The surface this binder covers on its target, a DUF1508 domain-containing protein from Flavobacterium, is one face of a helix together with a nearby strand and loops. It mixes charged side chains with nonpolar ones, and the binder is a helical miniprotein of 89 residues. Every structure and change in binding described here is computed, so however reasonable it sounds, none of it is a measurement.

The target sequence, which may be one domain of the full protein: MFYKLFILGVFSIYRSKDGQYRFCFNSRKGKPLFTSSKFELRFECEDAVRVLQEAVGLLTFETTKNSDGSVTLVCQFATFLVKSRKFTTAFRQQKAVDELKRTAAKAEILDFSSALDVFPD

The starting binder: MEEEFEEAAKEFVEFLKSEEFKEFSKKSKNARNLKKKLLNAKTAQEIVGYVLTIFVIMRLPLPEALKFKNSKEAEEFAKILSKYLKKLQ

The two are predicted to dock like this:
């Protein structure tokens, strides 16, 4: 388990405060690199991860420049959008894209959206 | 590989006409919306994205021909599929 995290990035599915779901792609060291748009249903979020895994080599990213001079990468594919963390250098930006494209297809999906943090109505 | 893409495209269009897809789309608004989006798609990336999404939401194994190695393969498949999708209209 721990050795596998050194080799591959991972997808994390989690539930935001408004009850909607997101996925995040984390680096091999656990750093969140890309975060998805919101999904109303958990299975829609998981399905989007699986679509991304099948299509990762086809993804194209557009650069958005933030007011503080950093950049965020944005990709719209199929029915979802993903945005990167902020990067201050092109080198780190490219490393994040490379890690996604190199490892996402076989990355594990860790579901943190289940009942651990959910209170009954 | 063009022959494989041609066969895969024909099979996919037949699948969209099948009872299996029709029954699933009766109970899945998402499936109905994806078919509409696919028929109106303008780019290879849209076409491929909607096709892959349909396989995923229906829990169908992805055919080997649709496991594209690069965007050029995806563009070729999308061009071929677009030809057959127009006949579906």

On the target, the helix presents D47, R50, V51, E54, A55 and L58, the strand supplies F77, and the loops add L59, T60, A78 and T79. The binder meets this site mainly with its fourth helix, the following loop and its fifth helix. All mutations are in the binder, and each variant is compared with the parent, meaning the best design up to that point.

The first variant is Q45G/L52F/N70L. In the parent, Q45 and L52 on the fourth helix rest against the target's F77 and A55 respectively, while loop residue N70 grazes the target's L58. The combination is predicted to weaken binding greatly, and no reliable bound arrangement emerges. Glycine removes a contacting side chain and phenylalanine may crowd the space beside A55, but the three mutations cannot be judged separately here.

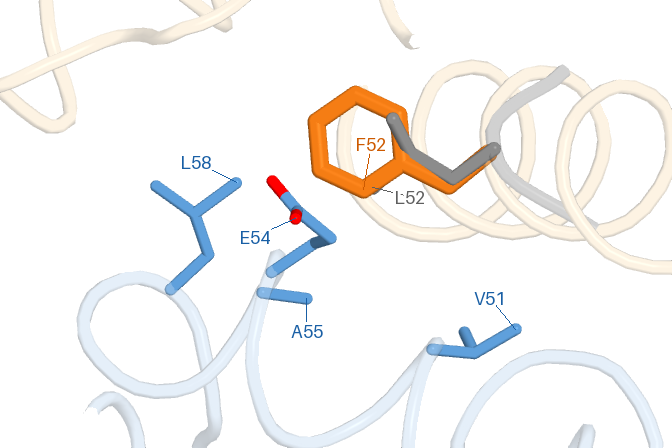
L52F near the target's V51, E54, A55 and L58, with the old side chain in gray, the new one in orange and target residues in blue. In every panel, a dashed line is a polar contact in that particular model; the description keeps to bonds found in a majority of the models.

K67R changes a loop lysine that has no lasting contact with the target. Predicted binding stays about the same. The arginine does form a salt bridge with the target's E54, but an exposed ion pair may gain little over leaving both charges in water. The parent keeps its lysine.

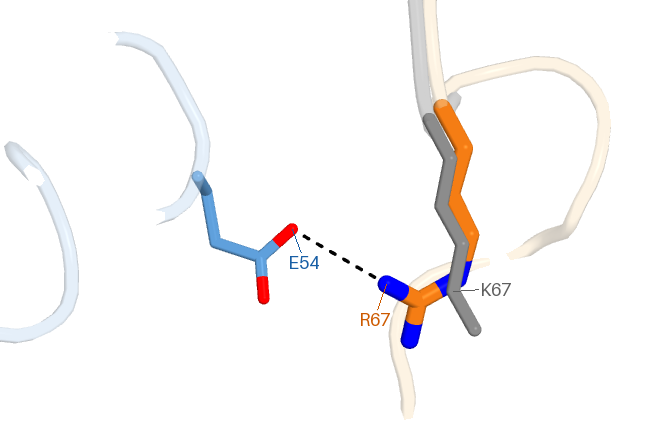
K67R shown with the target's E54.

V56A/R59E alters a valine on the fourth helix that sits against the target's D47, R50 and V51, along with a loop arginine that pairs with D47. This variant is predicted to weaken binding severely, and its placement on the target becomes uncertain. Alanine would fill less space, and glutamate would put a negative charge beside the negative D47. Either could account for the loss, and neither is kept.

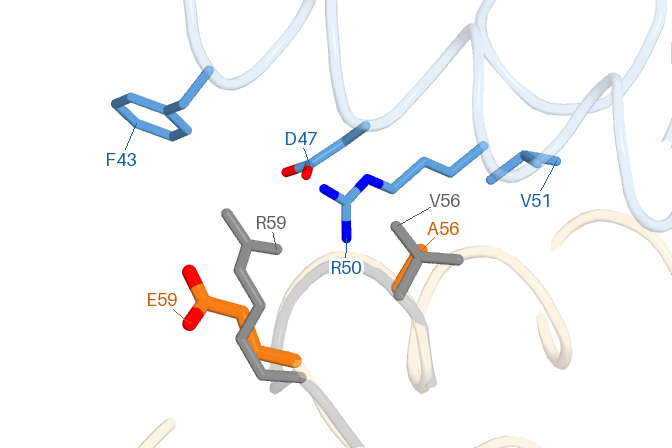
V56A/R59E laid onto the parent's pose, with the target's F43, D47, R50 and V51.

L52K replaces only the leucine lying against the target's A55. A large weakening of binding is predicted, with no dependable docking. The likely problem is that lysine brings a charge to a spot where a hydrocarbon side chain meets an alanine methyl group. Shielding that charge from water is costly, and the nearby E54 apparently does not compensate.

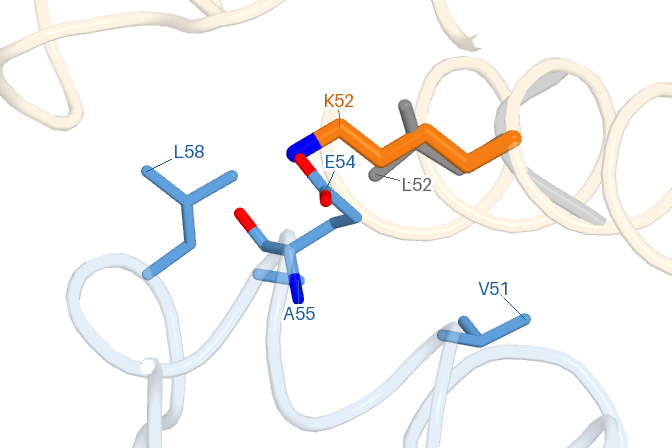
L52K laid onto the parent's pose, with the target's V51, E54, A55 and L58.

On the fifth helix, S71Q lengthens a serine that only brushes the target's L58. The mutation is predicted to strengthen binding, and this variant becomes the parent. The glutamine lightly touches both L58 and T60 of the target. Its extra reach may help cover this edge of the site, although such faint contacts explain the gain only in part.

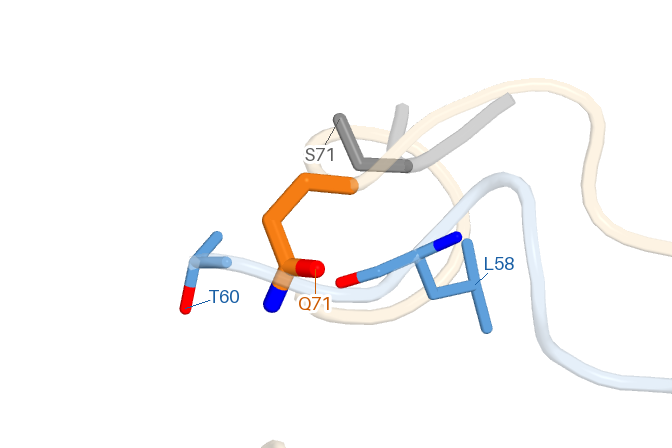
S71Q beside the target's L58 and T60.

L52I/T53S changes two neighbors on the fourth helix. In the current parent, L52 makes only glancing contact with the target's V51, A55 and F77, and T53 leans on V51. Together the mutations are predicted to strengthen binding, so both are carried forward.

I52 now settles against the target's E54 and A55, while S53 skims V51, A78 and T79. Elsewhere, the binder's Y50 loses its contact with T79. Isoleucine stays nonpolar but branches closer to the backbone, and serine is smaller than threonine, so the pair may let the helix seat more snugly. Their separate contributions are unknown.

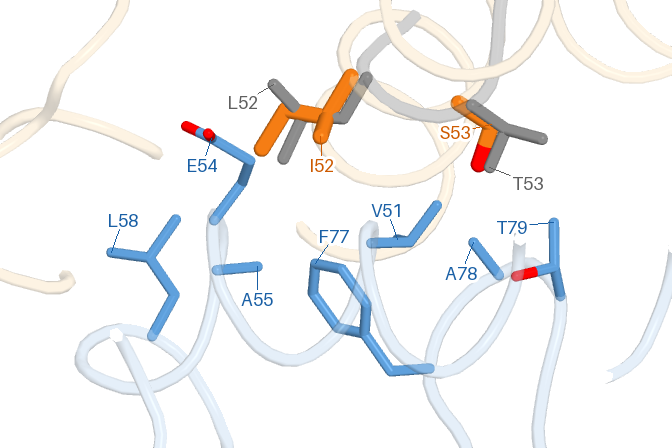
L52I/T53S with the target's V51, E54, A55, L58, F77, A78 and T79.

Y50N swaps out the tyrosine on the fourth helix that lies against the target's A78. The prediction is much weaker binding. Asparagine hardly reaches A78, which suggests that the broad ring covers this loop in a way a short polar side chain cannot. The tyrosine stays.

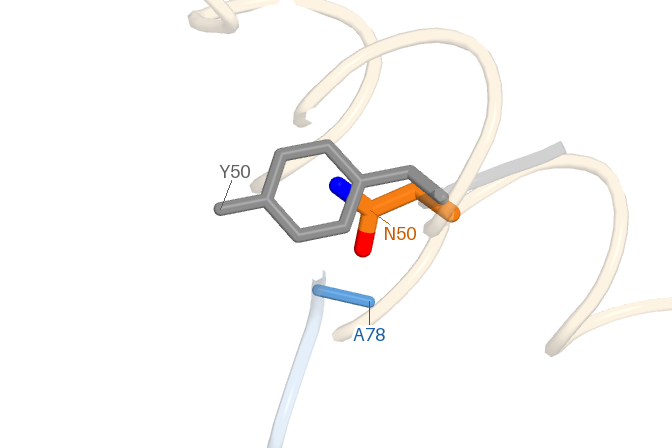
Y50N next to the target's A78.

Q45G is now tested alone. In this parent, the glutamine hydrogen-bonds to the target's T60 and to the backbone of L58, and also rests on F77. Removing its side chain is predicted to weaken binding. Glycine retains just a trace of the F77 contact and neither hydrogen bond. It is also a poor helix former, so the cost could come from lost coverage, a looser helix or both.

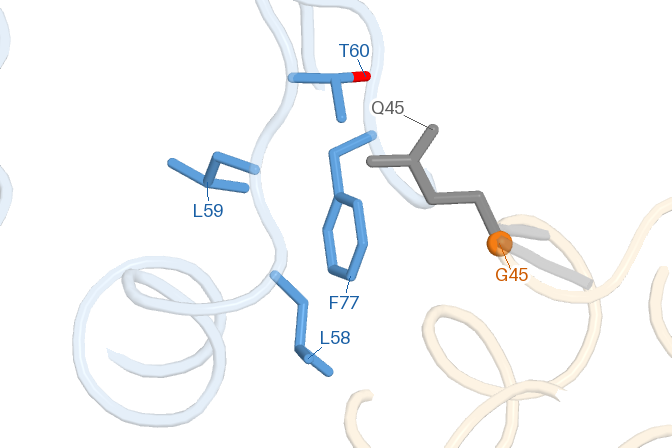
Q45G with the target's L58, L59, T60 and F77.

F68K replaces a loop phenylalanine that presses against the target's L58. Binding is predicted to weaken. The lysine finds no stable partner on the target, and the binder's Q45 loses its hydrogen bond to the L58 backbone, although the binder's L62 makes firmer contact with E54. An aromatic ring is probably a better cover for the target's leucine than a flexible, charged chain, and F68 remains.

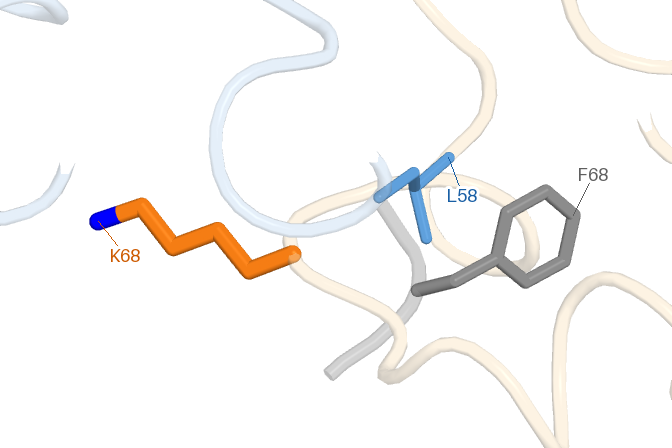
F68K beside the target's L58.

F5Y/Q45L combines a change on the first helix, where F5 makes no regular target contact, with another replacement of the glutamine that touches the target's L58, T60 and F77. Predicted binding is essentially unchanged, and the parent stands.

Y5 stays out of the interface, while L45 gives up the hydrogen bonds and touches L58 and F77 lightly. Unless Y5 is masking a loss, those bonds appear dispensable. Compared with glycine, leucine may get by because it retains bulk and favors a helix.

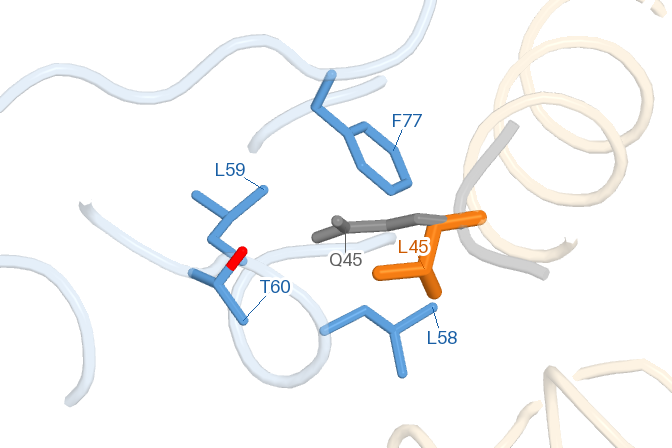
Q45L with the target's L58, L59, T60 and F77.

L34T/I52A/L62S reaches across three parts of the binder. L34 on the third helix grazes the target's T79, I52 sits against E54 and A55, and loop residue L62 brushes E54. The set is predicted to weaken binding sharply and yields no trustworthy complex. All three mutations strip away nonpolar bulk. I52A is a reasonable suspect because it trims the firmest of these contacts, but this variant does not isolate it.

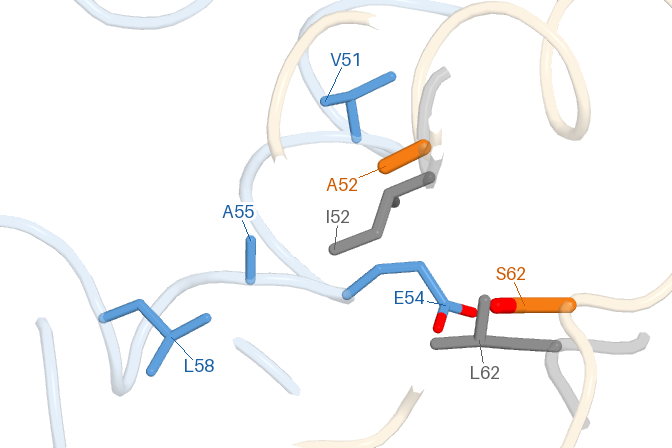
I52A/L62S with the target's V51, E54, A55 and L58.

L34E puts a charge in place of that same leucine at the fringe of the target's T79. It makes no appreciable difference to predicted binding and is not adopted. Glutamate keeps the faint T79 contact, so this position is probably exposed enough to accept either chemistry. The binder's Q45 also loses its hydrogen bond to the L58 backbone, another hint that this bond matters little.

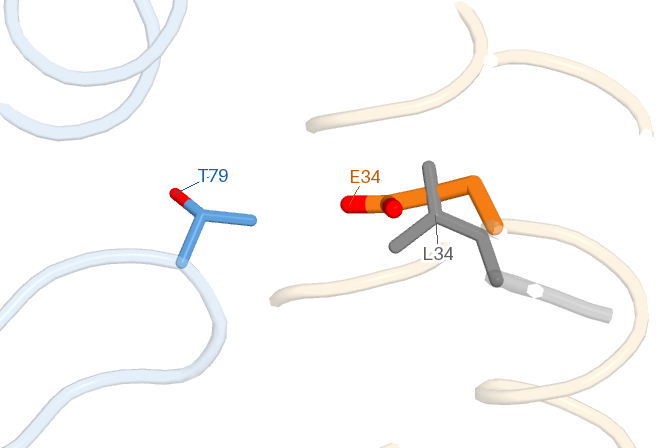
L34E near the target's T79.

L62K changes the loop leucine that lightly touches the target's E54. This is predicted to weaken binding, so the leucine stays. Yet the lysine both lies against E54 and forms a salt bridge with it, and the contacts alone do not explain the loss. Perhaps leucine helps hold the loop in shape, or pairing the charges fails to repay the cost of drawing them out of water.

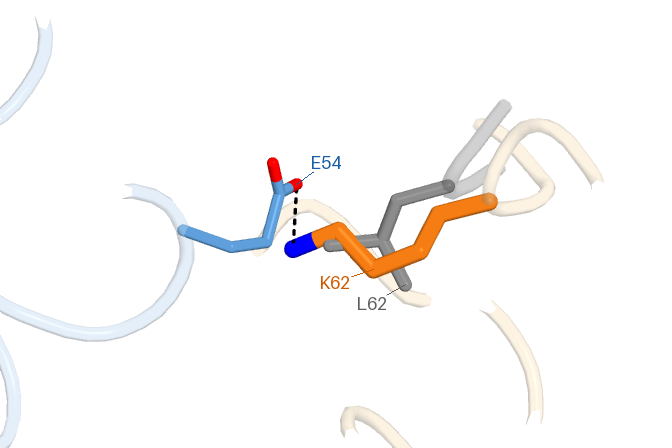
L62K with the target's E54.

At the end of the fourth helix, I57W enlarges an isoleucine that just reaches the target's D47. The substitution is predicted to weaken binding substantially, even though tryptophan makes fuller contact with D47. A bulky ring may crowd this end of the interface or hinder the aspartate's access to water, but neither explanation is established. I57 is retained.

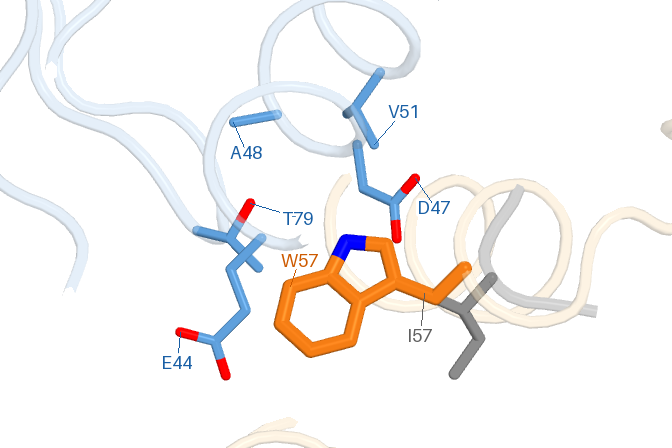
I57W with the target's E44, D47, A48, V51 and T79.

E7K/Q45L/L60I again replaces the glutamine that contacts the target's L58, T60 and F77. Its companions, E7 on the first helix and L60 in the loop, have no persistent target contacts. The three together are predicted to strengthen binding, and they give the new parent.

L45 touches L58 and F77 only lightly, K7 and I60 still make no steady contact, and the binder's L62 lies more firmly against E54. Since Q45L brings no gain alongside F5Y, the benefit may involve the altered charge or the shape of the loop. The contacts do not settle this, and no single mutation can take the credit.

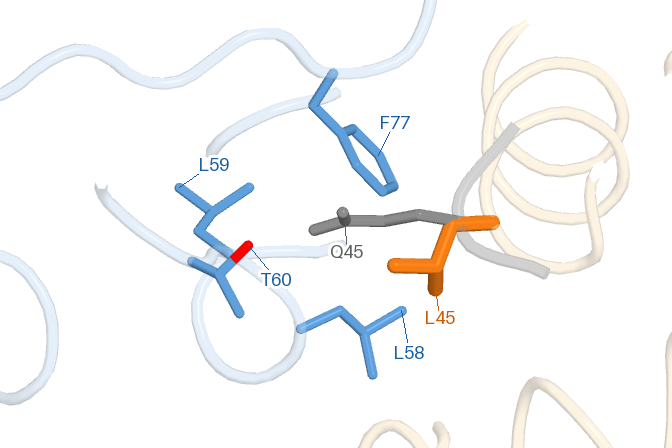
Q45L shown among the target's L58, L59, T60 and F77.

A65P changes a loop alanine that does not engage the target. Predicted binding holds level, and the proline makes no lasting contact either. The loop seems to accommodate the more restricted backbone without benefiting from it, so the alanine is kept.

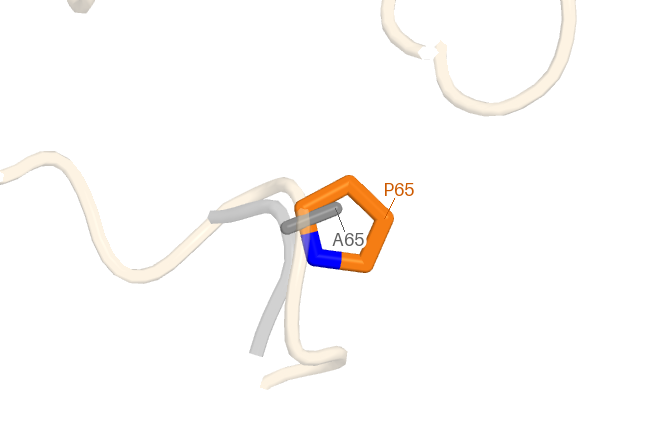
A65P, with no target residue close enough to be drawn.

The best design overall carries E7K/Q45L/L52I/T53S/L60I/S71Q. It is predicted to bind much more strongly than the starting binder, and its interface is modelled with confidence.

Its sequence: MEEEFEKAAKEFVEFLKSEEFKEFSKKSKNARNLKKKLLNAKTALEIVGYVISIFVIMRIPLPEALKFKNQKEAEEFAKILSKYLKKLQ

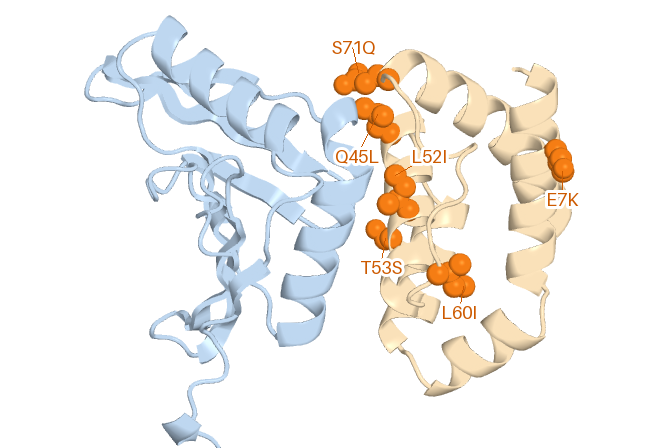
The whole final complex, with the target in pale blue, the binder in pale orange and the side chains that differ from the start as orange spheres.

For this target, the predictions favor close nonpolar coverage along the helix. In the final model, the binder's I52 lies against the target's V51 and E54, V56 against D47, R50 and V51, and I57 against D47. Medium-sized aliphatic side chains suit these positions, as leucine does at 62 beside E54. The binder's R59 supplies a salt bridge to D47, though its support, like that for V56, comes from changing the two together.

On either side, the predictions favor aromatic rings, with the binder's Y50 on the target's A78 and F68 on L58. The binder's A74 and Q71 also surround L58, and the glutamine now hydrogen-bonds to its backbone. Binder position 45 accepts glutamine or leucine, while 34 and 65 tolerate the replacements tried there alone.

The changes to avoid in the binder are lysine at 52, 62 or 68, glycine at 45, asparagine at 50 and tryptophan at 57. Adding a salt bridge to the target's E54 brings no predicted gain from either position tried, so preserving the nonpolar fit looks like the better priority.